# Reshaping a minibinder's interface with a MarR-type protein

The target was an HTH marR-type domain-containing protein, possibly a single domain of it. Its site lay near the C-terminus, along a helix and the loop that follows. Structures and outcomes were computed rather than measured, so every verdict on binding is a prediction from a modeled interface.

Target sequence: MGRLAAHPSTRMGYLAWQVVHVMGTRLERVLRSLNLTAAQHNALQHVVWTPGISAAEIARRTGFTPQSMGAAVNALVDRGLLARREHPSSRRTVQLTITDSGTKLAERARGVVERLDEEALAVLAPGERAVVHTLLLRMLAELNPDALPTKDLRGTG

Starting binder, 82 residues: SSLPQRVVKAFKWAVDNIIEQMGLTNDPADMKLIFKTLEDGYKGAMKRLRRTAPDTSEEEKEMWKIYEEGMKTLEDMAKAKQ

This is the structural model for those sequences.
Amino acid sequence: MGRLAAHPSTRMGYLAWQVVHVMGTRLERVLRSLNLTAAQHNALQHVVWTPGISAAEIARRTGFTPQSMGAAVNALVDRGLLARREHPSSRRTVQLTITDSGTKLAERARGVVERLDEEALAVLAPGERAVVHTLLLRMLAELNPDALPTKDLRGTG
Amino acid sequence: SSLPQRVVKAFKWAVDNIIEQMGLTNDPADMKLIFKTLEDGYKGAMKRLRRTAPDTSEEEKEMWKIYEEGMKTLEDMAKAKQ
Repeated sequence: MGRLAAHPSTRMGYLAWQVVHVMGTRLERVLRSLNLTAAQHNALQHVVWTPGISAAEIARRTGFTPQSMGAAVNALVDRGLLARREHPSSRRTVQLTITDSGTKLAERARGVVERLDEEALAVLAPGERAVVHTLLLRMLAELNPDALPTKDLRGTG
Repeated sequence: SSLPQRVVKAFKWAVDNIIEQMGLTNDPADMKLIFKTLEDGYKGAMKRLRRTAPDTSEEEKEMWKIYEEGMKTLEDMAKAKQ
């Protein structure tokens, strides 16, 4: 039996895809209970992290398409969760800020997502979690530096 | 933020998580793996950092300081568990 007969799980890329797919599906389910899509959740979190960020920049950092992120931002503004502001020096740049209602929802969403992440990692011992997290950040630094942190974890954006 | 600074901050995130995981275990095997992860993480992050720009000397000093403080924190935590 040649390599063509090997199960796809022998490839790290397939395993990573399976993990992301399952976690993504679970994320969408829990976010639905808050009336949020994954794109909307990511938009809220990025505006909390970086007040004044544009939808285009969020799309670039997250890998969502500009159209998908634009639609997510529109929905959040319509719900009073985000607000738009024209950039003082560039009328083509629309800055995003979060409202009080948006902040409350973002905090609830973060808590639910953190619990989901904890459930997914329960099979791993703390040392194994340290390894996975460290290796994922190292890979991310190579594959998509734009997703790396621009500010301290405990700092403000 | 510059690419060198993003690499430094990503290492800081890794160290913060490493410390968090140390707080969640008393298993010697876990603790040994956590110490190794910090050491290997520093080496890998430094190697990546040096490829980001022609001169990364300031960022390298910052990354060393993060590593040194992280290692001290892990050592203190391990001592407190005995």

The binder's first helix ran from the target's loop around Pro149 to target Pro126, while its second lay along target Gly127 to Glu142. Each variant was made from the best design so far, called the parent, and compared with it. All swaps were in the binder.

## 1. Leu3Pro

What Leu3Pro did to predicted binding was weaken it. Leu3, early in the first helix, had rested against target Pro145, and the variant could not be placed reliably. Proline may have removed that contact or disturbed the start of the helix. The starting design remained the parent.

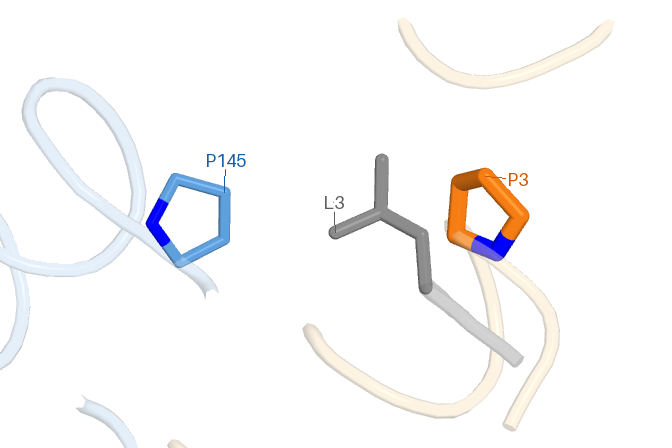
Leu3Pro beside target Pro145, with the old side chain gray, the new one orange and target residues blue. These views use one predicted model apiece and draw its polar contacts as dashes; the description keeps to bonds found in a majority of the models.

## 2. Gln21Trp and Asp30Trp

Consider Gln21Trp with Asp30Trp, which worsened modeled binding. First-helix Gln21 had lain against target Pro126, Arg129 and Ala130, while second-helix Asp30 grazed target Ala125 to Gly127. No dependable binding arrangement emerged. Two bulky rings may have crowded this end of the site, though neither could be blamed alone.

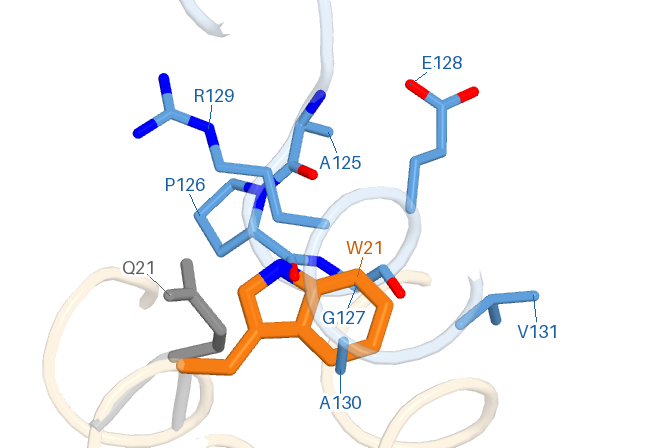
Gln21Trp, overlaid on the parent's pose, near target Pro126, Arg129 and Ala130.

## 3. Asp30Leu

When the binder took on Asp30Leu, its predicted engagement was impaired. Its placement also became uncertain. Aspartate had sat near the start of the target helix, where exposed backbone NH groups welcome a negative charge, and leucine offered them no partner.

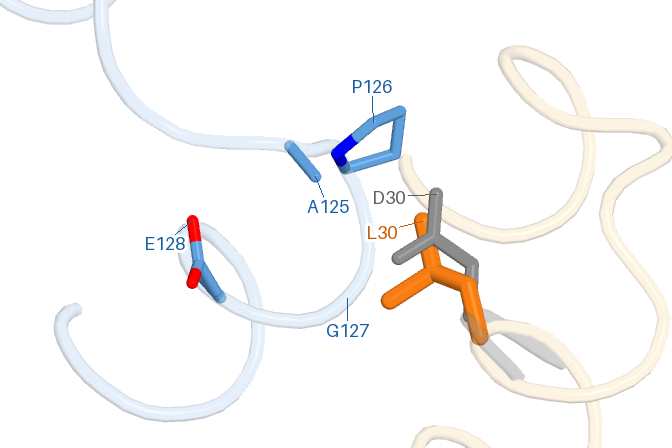
Asp30Leu, overlaid on the parent's pose, near target Ala125 to Glu128.

## 4. Asp30Asn

What Asp30Asn did to computed binding was weaken it, again leaving no trustworthy pose. Asparagine keeps aspartate's size but drops its charge. Since tryptophan and leucine are also neutral, the charge probably mattered despite Asp30's light contact.

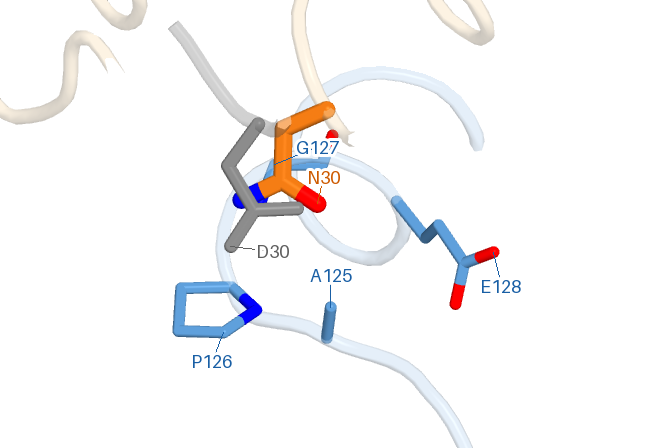
Asp30Asn near target Ala125 to Glu128.

## 5. Ala10Gln and Arg51Val

Consider Ala10Gln with Arg51Val, which lowered predicted affinity. First-helix Ala10 had nestled against target Pro149, and second-helix Arg51 had formed a salt bridge with target Glu142. The variant's position was unresolved, so crowding by glutamine and loss of the charge pair both remained possible causes.

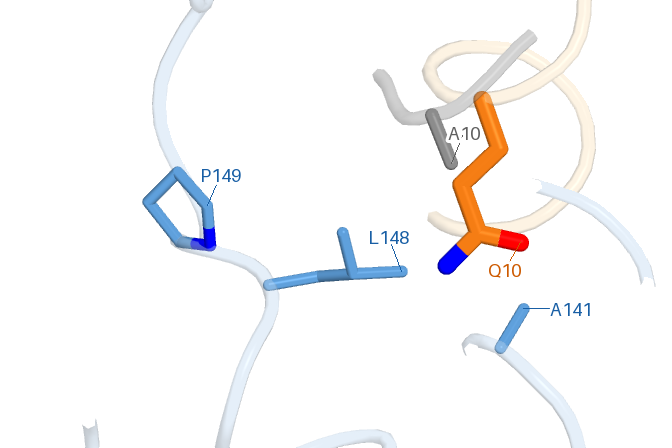
Ala10Gln among target Ala141, Leu148 and Pro149.

## 6. Ile18His and Arg51Lys

With Ile18His and Arg51Lys, the binder's expected engagement was impaired. First-helix Ile18 had only brushed target Ala130 and Thr134. Histidine added polarity there, while lysine kept Arg51's charge but might have reached target Glu142 less well. Without a reliable pose, neither idea could be checked. The starting design was still the parent.

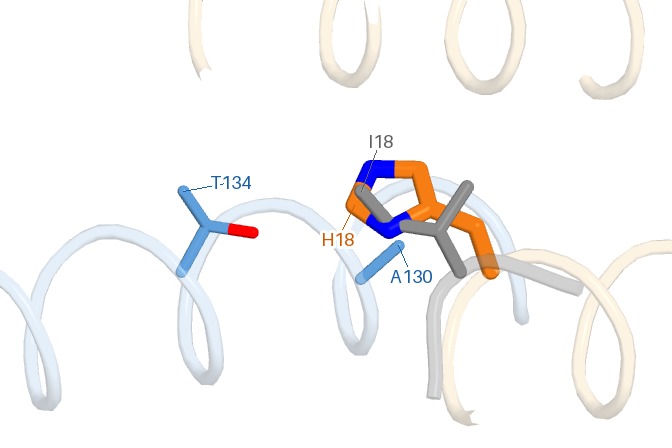
Ile18His near target Ala130 and Thr134.

## 7. Lys9Asp and Leu24Lys

What Lys9Asp and Leu24Lys did to predicted binding was strengthen it greatly. Both lay in the first helix. Lys9 had leaned on target Pro149 and Thr150, whereas Asp9 only skimmed them and target Lys151. Lys24 kept leucine's contact with target Pro126, although it brought a like charge near target Arg129.

Elsewhere, binder Ala10 gained target Leu148, binder Trp13 moved from target Leu153 to Arg154, and binder Ala14 left target Thr134. Reversing the charge near Lys151 plausibly helped, but neither swap was tested alone. Both were carried into the new parent.

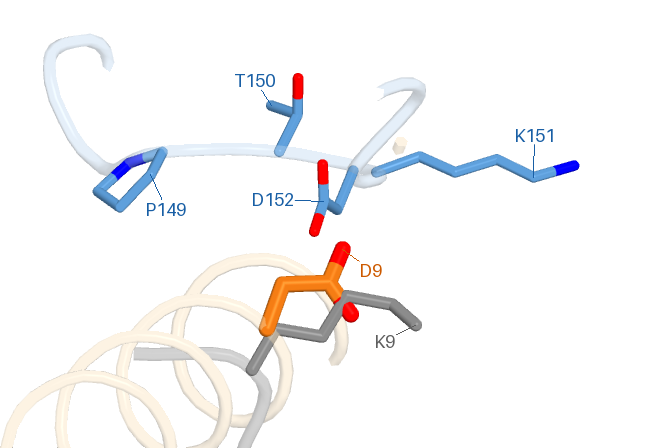
Lys9Asp beside target Pro149 to Asp152.

## 8. Ser1Asp

Consider Ser1Asp, which left modeled binding about the same. The binder's terminal serine had grazed target Thr150, and aspartate only grazed Thr150 and Lys151, perhaps too loosely for its charge to count. Binder Trp13 regained target Leu153. The swap was not kept.

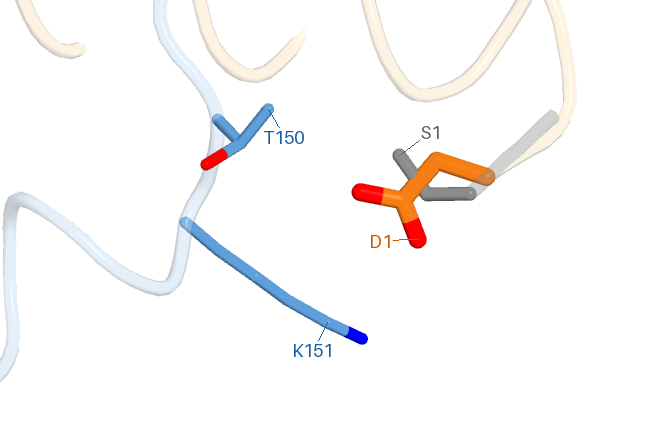
Ser1Asp near target Thr150 and Lys151.

## 9. Gln21Phe

When the binder took on Gln21Phe, its predicted engagement was severely impaired. Glutamine's fit against target Pro126, Arg129 and Ala130 gave way to no credible pose. Together with the earlier tryptophan variant, this suggested that the spot suited a slim polar side chain better than an aromatic ring.

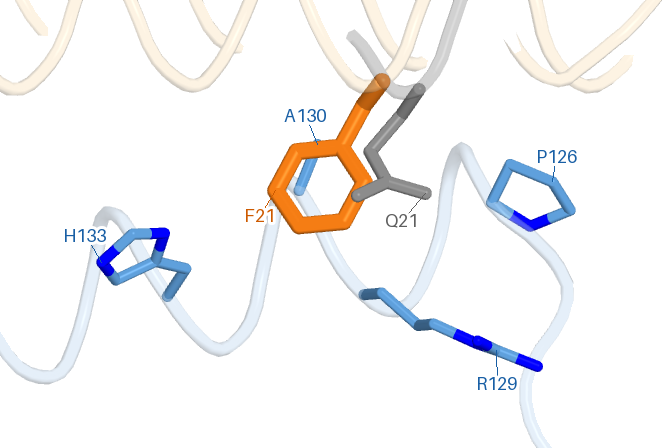
Gln21Phe near target Pro126, Arg129, Ala130 and His133.

## 10. Arg48Glu

What Arg48Glu did to computed binding was weaken it. Second-helix Arg48 had formed a hydrogen bond to the backbone of target Ala141 and a salt bridge with target Glu142. Glutamate lost both and set a negative charge beside Glu142, the likely explanation. Binder Trp13 also traded target Arg154 for Trp49.

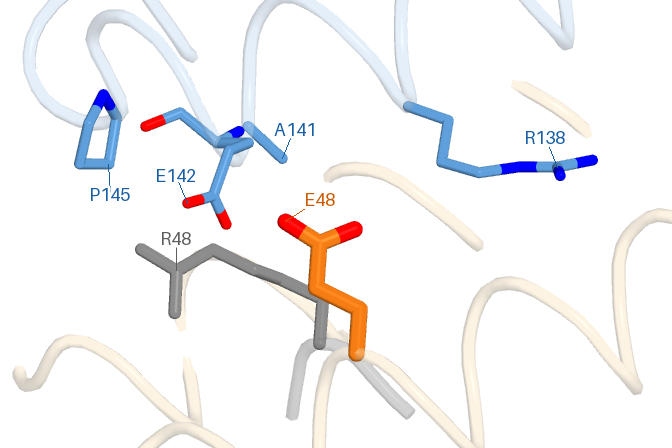
Arg48Glu near target Arg138, Ala141 and Glu142.

## 11. Ile18Val

Consider Ile18Val, which left predicted binding essentially alone. Both side chains made only glancing contact with target Ala130 and Thr134, so the missing methyl group apparently mattered little. Binder Trp13 picked up target Leu153, and binder Asn17 lost a hydrogen bond to target His133. The parent kept isoleucine.

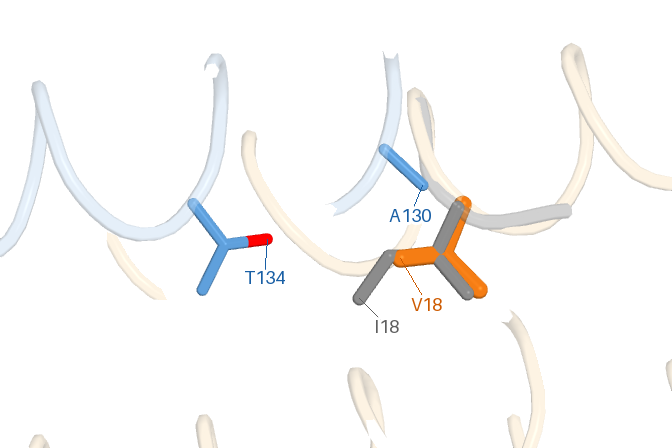
Ile18Val near target Ala130 and Thr134.

## 12. Trp13Val and Ile34Leu

With Trp13Val and Ile34Leu, the binder's modeled engagement was impaired. Trp13 had spanned target Pro149 and Arg154, while valine touched Pro149 and Leu137. In the second helix, Leu34 met target Gly127 as isoleucine had. Binder Asp9 gained a hydrogen bond to target Lys151's backbone, but binder Ala10 lost target Leu148. Removing the broad ring was a plausible cause, though it was not isolated.

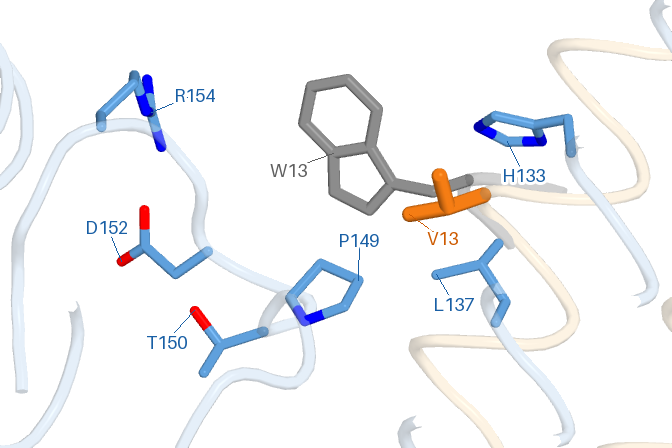
Trp13Val among target Leu137, Pro149 and Arg154.

## 13. Lys12Asp

What Lys12Asp did to predicted binding was strengthen it. First-helix Lys12 had made no lasting contact, whereas aspartate lay against target Lys151 and formed a salt bridge with it. Binder Asp9 and Trp13 also closed on that lysine, with Asp9 hydrogen-bonding to its backbone. These gains apparently outweighed the lost hydrogen bond from binder Asn17 to target His133. This variant became the parent.

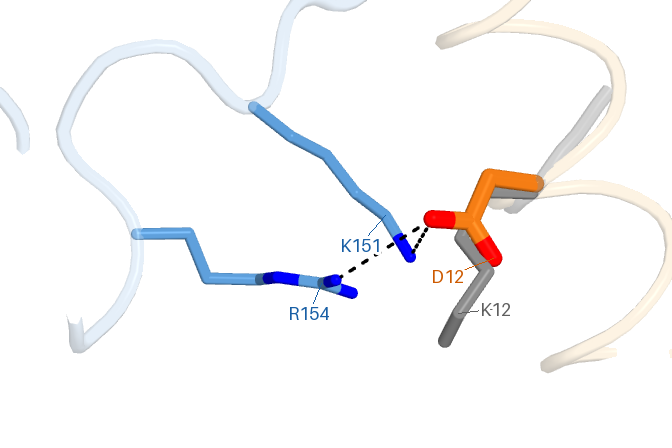
Lys12Asp near target Lys151 and Arg154.

## 14. Asn17Thr and Leu33Val

Consider Asn17Thr with Leu33Val, which sharply worsened computed binding. Thr17 kept the first helix's contact with target His133 and added a hydrogen bond. Second-helix Leu33 had reached target Gly127 and Val131, but valine reached only Gly127. Lost hydrophobic contact may have hurt, as may two beta-branched residues, which helices tend to disfavor. Their separate effects were unknown.

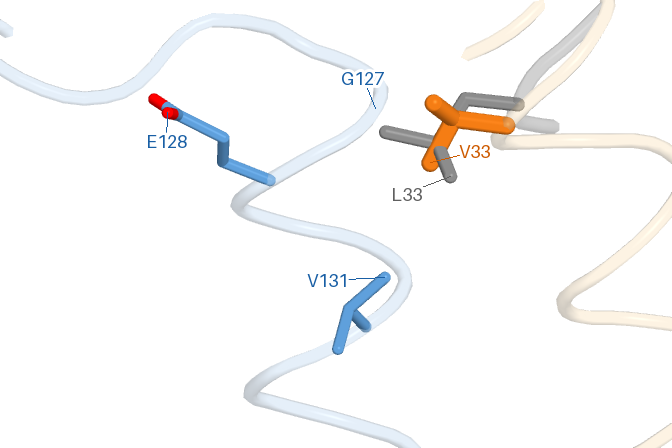
Leu33Val near target Gly127, Glu128 and Val131.

## 15. Asp12Glu

When the binder took on Asp12Glu, its expected engagement was impaired. Glutamate kept the salt bridge to target Lys151 but no longer lay snugly against it. That lysine also lost its contact with binder Trp13 and a salt bridge with binder Asp16. The longer side chain seemingly loosened the whole cluster.

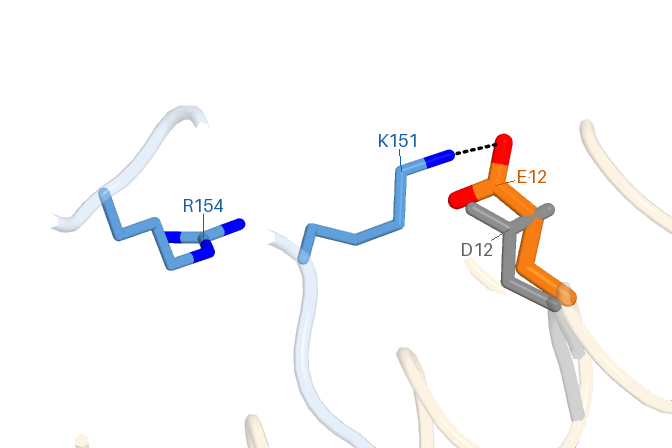
Asp12Glu near target Lys151 and Arg154.

## 16. Gln21Leu and Arg48Leu

What Gln21Leu and Arg48Leu did to predicted binding was weaken it greatly. Leu21 retained glutamine's neighbors, although binder Lys24 drew away from target Pro126 and Arg129. Leu48 gave up the hydrogen bond to target Ala141 and the salt bridge with Glu142. That loss echoed Arg48Glu, but Leu21 may also have contributed.

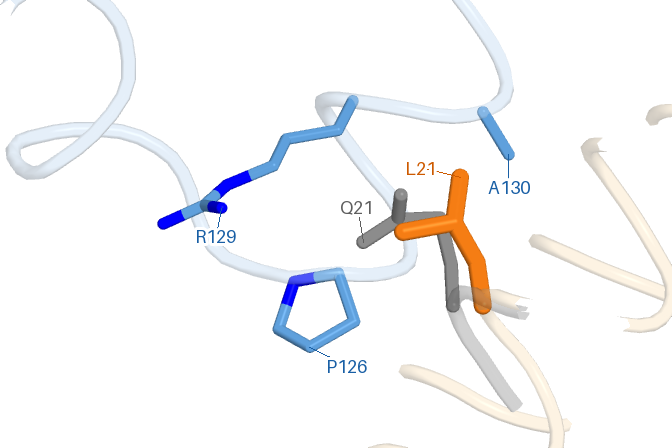
Gln21Leu near target Pro126, Arg129 and Ala130.

## 17. Ala10Ile

Consider Ala10Ile, which made modeled binding much worse. Isoleucine kept alanine's contact with target Leu148 and added Ala141. However, binder Leu3, Asp9 and Asp12 lost their packing against target Pro145, Thr150 and Lys151, respectively. The larger side chain probably wedged the first helix away from the target's loop.

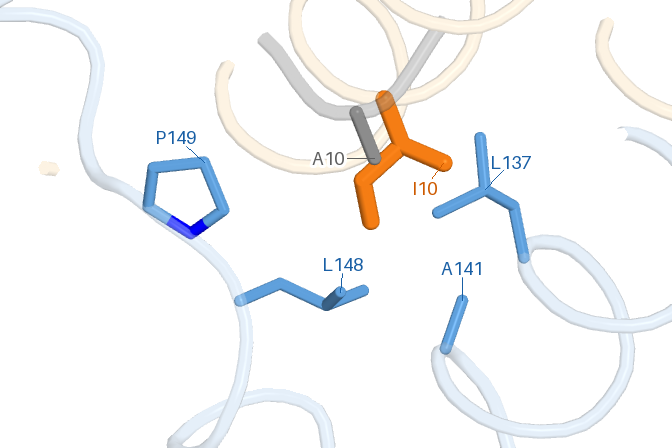
Ala10Ile among target Leu137, Ala141, Leu148 and Pro149.

## What this target wants from a binder

The best design was variant 13, which carried Lys9Asp, Lys12Asp and Leu24Lys and was predicted to bind far better than the start, with a confidently modeled interface.

Final sequence: SSLPQRVVDAFDWAVDNIIEQMGKTNDPADMKLIFKTLEDGYKGAMKRLRRTAPDTSEEEKEMWKIYEEGMKTLEDMAKAKQ

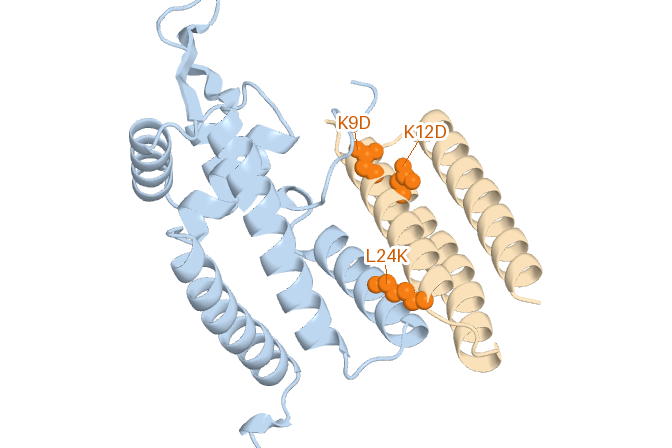
The final complex, with the target pale blue, the binder pale orange and side chains that differ from the start as orange spheres.

Along the target's loop, the predictions favored an acidic patch of binder Asp9, Asp12 and Asp16 around target Lys151, with aspartate preferred to glutamate at position 12. Nearby, they favored a small Ala10, Leu3 over proline and, less certainly, a broad Trp13.

Along the target's helix, they favored binder Arg48, and probably Arg51, facing target Glu142. At its other end, they favored a slim polar Gln21 and a charged Asp30, which in the final model hydrogen-bonded to target Gly127's backbone. Binder Leu33 likely needed its reach to target Val131, while Lys24's own contribution stayed unresolved.

The predictions argued against bulk at binder position 10, aromatic rings at 21, neutral replacements at 30 and loss of the positive charge at 48.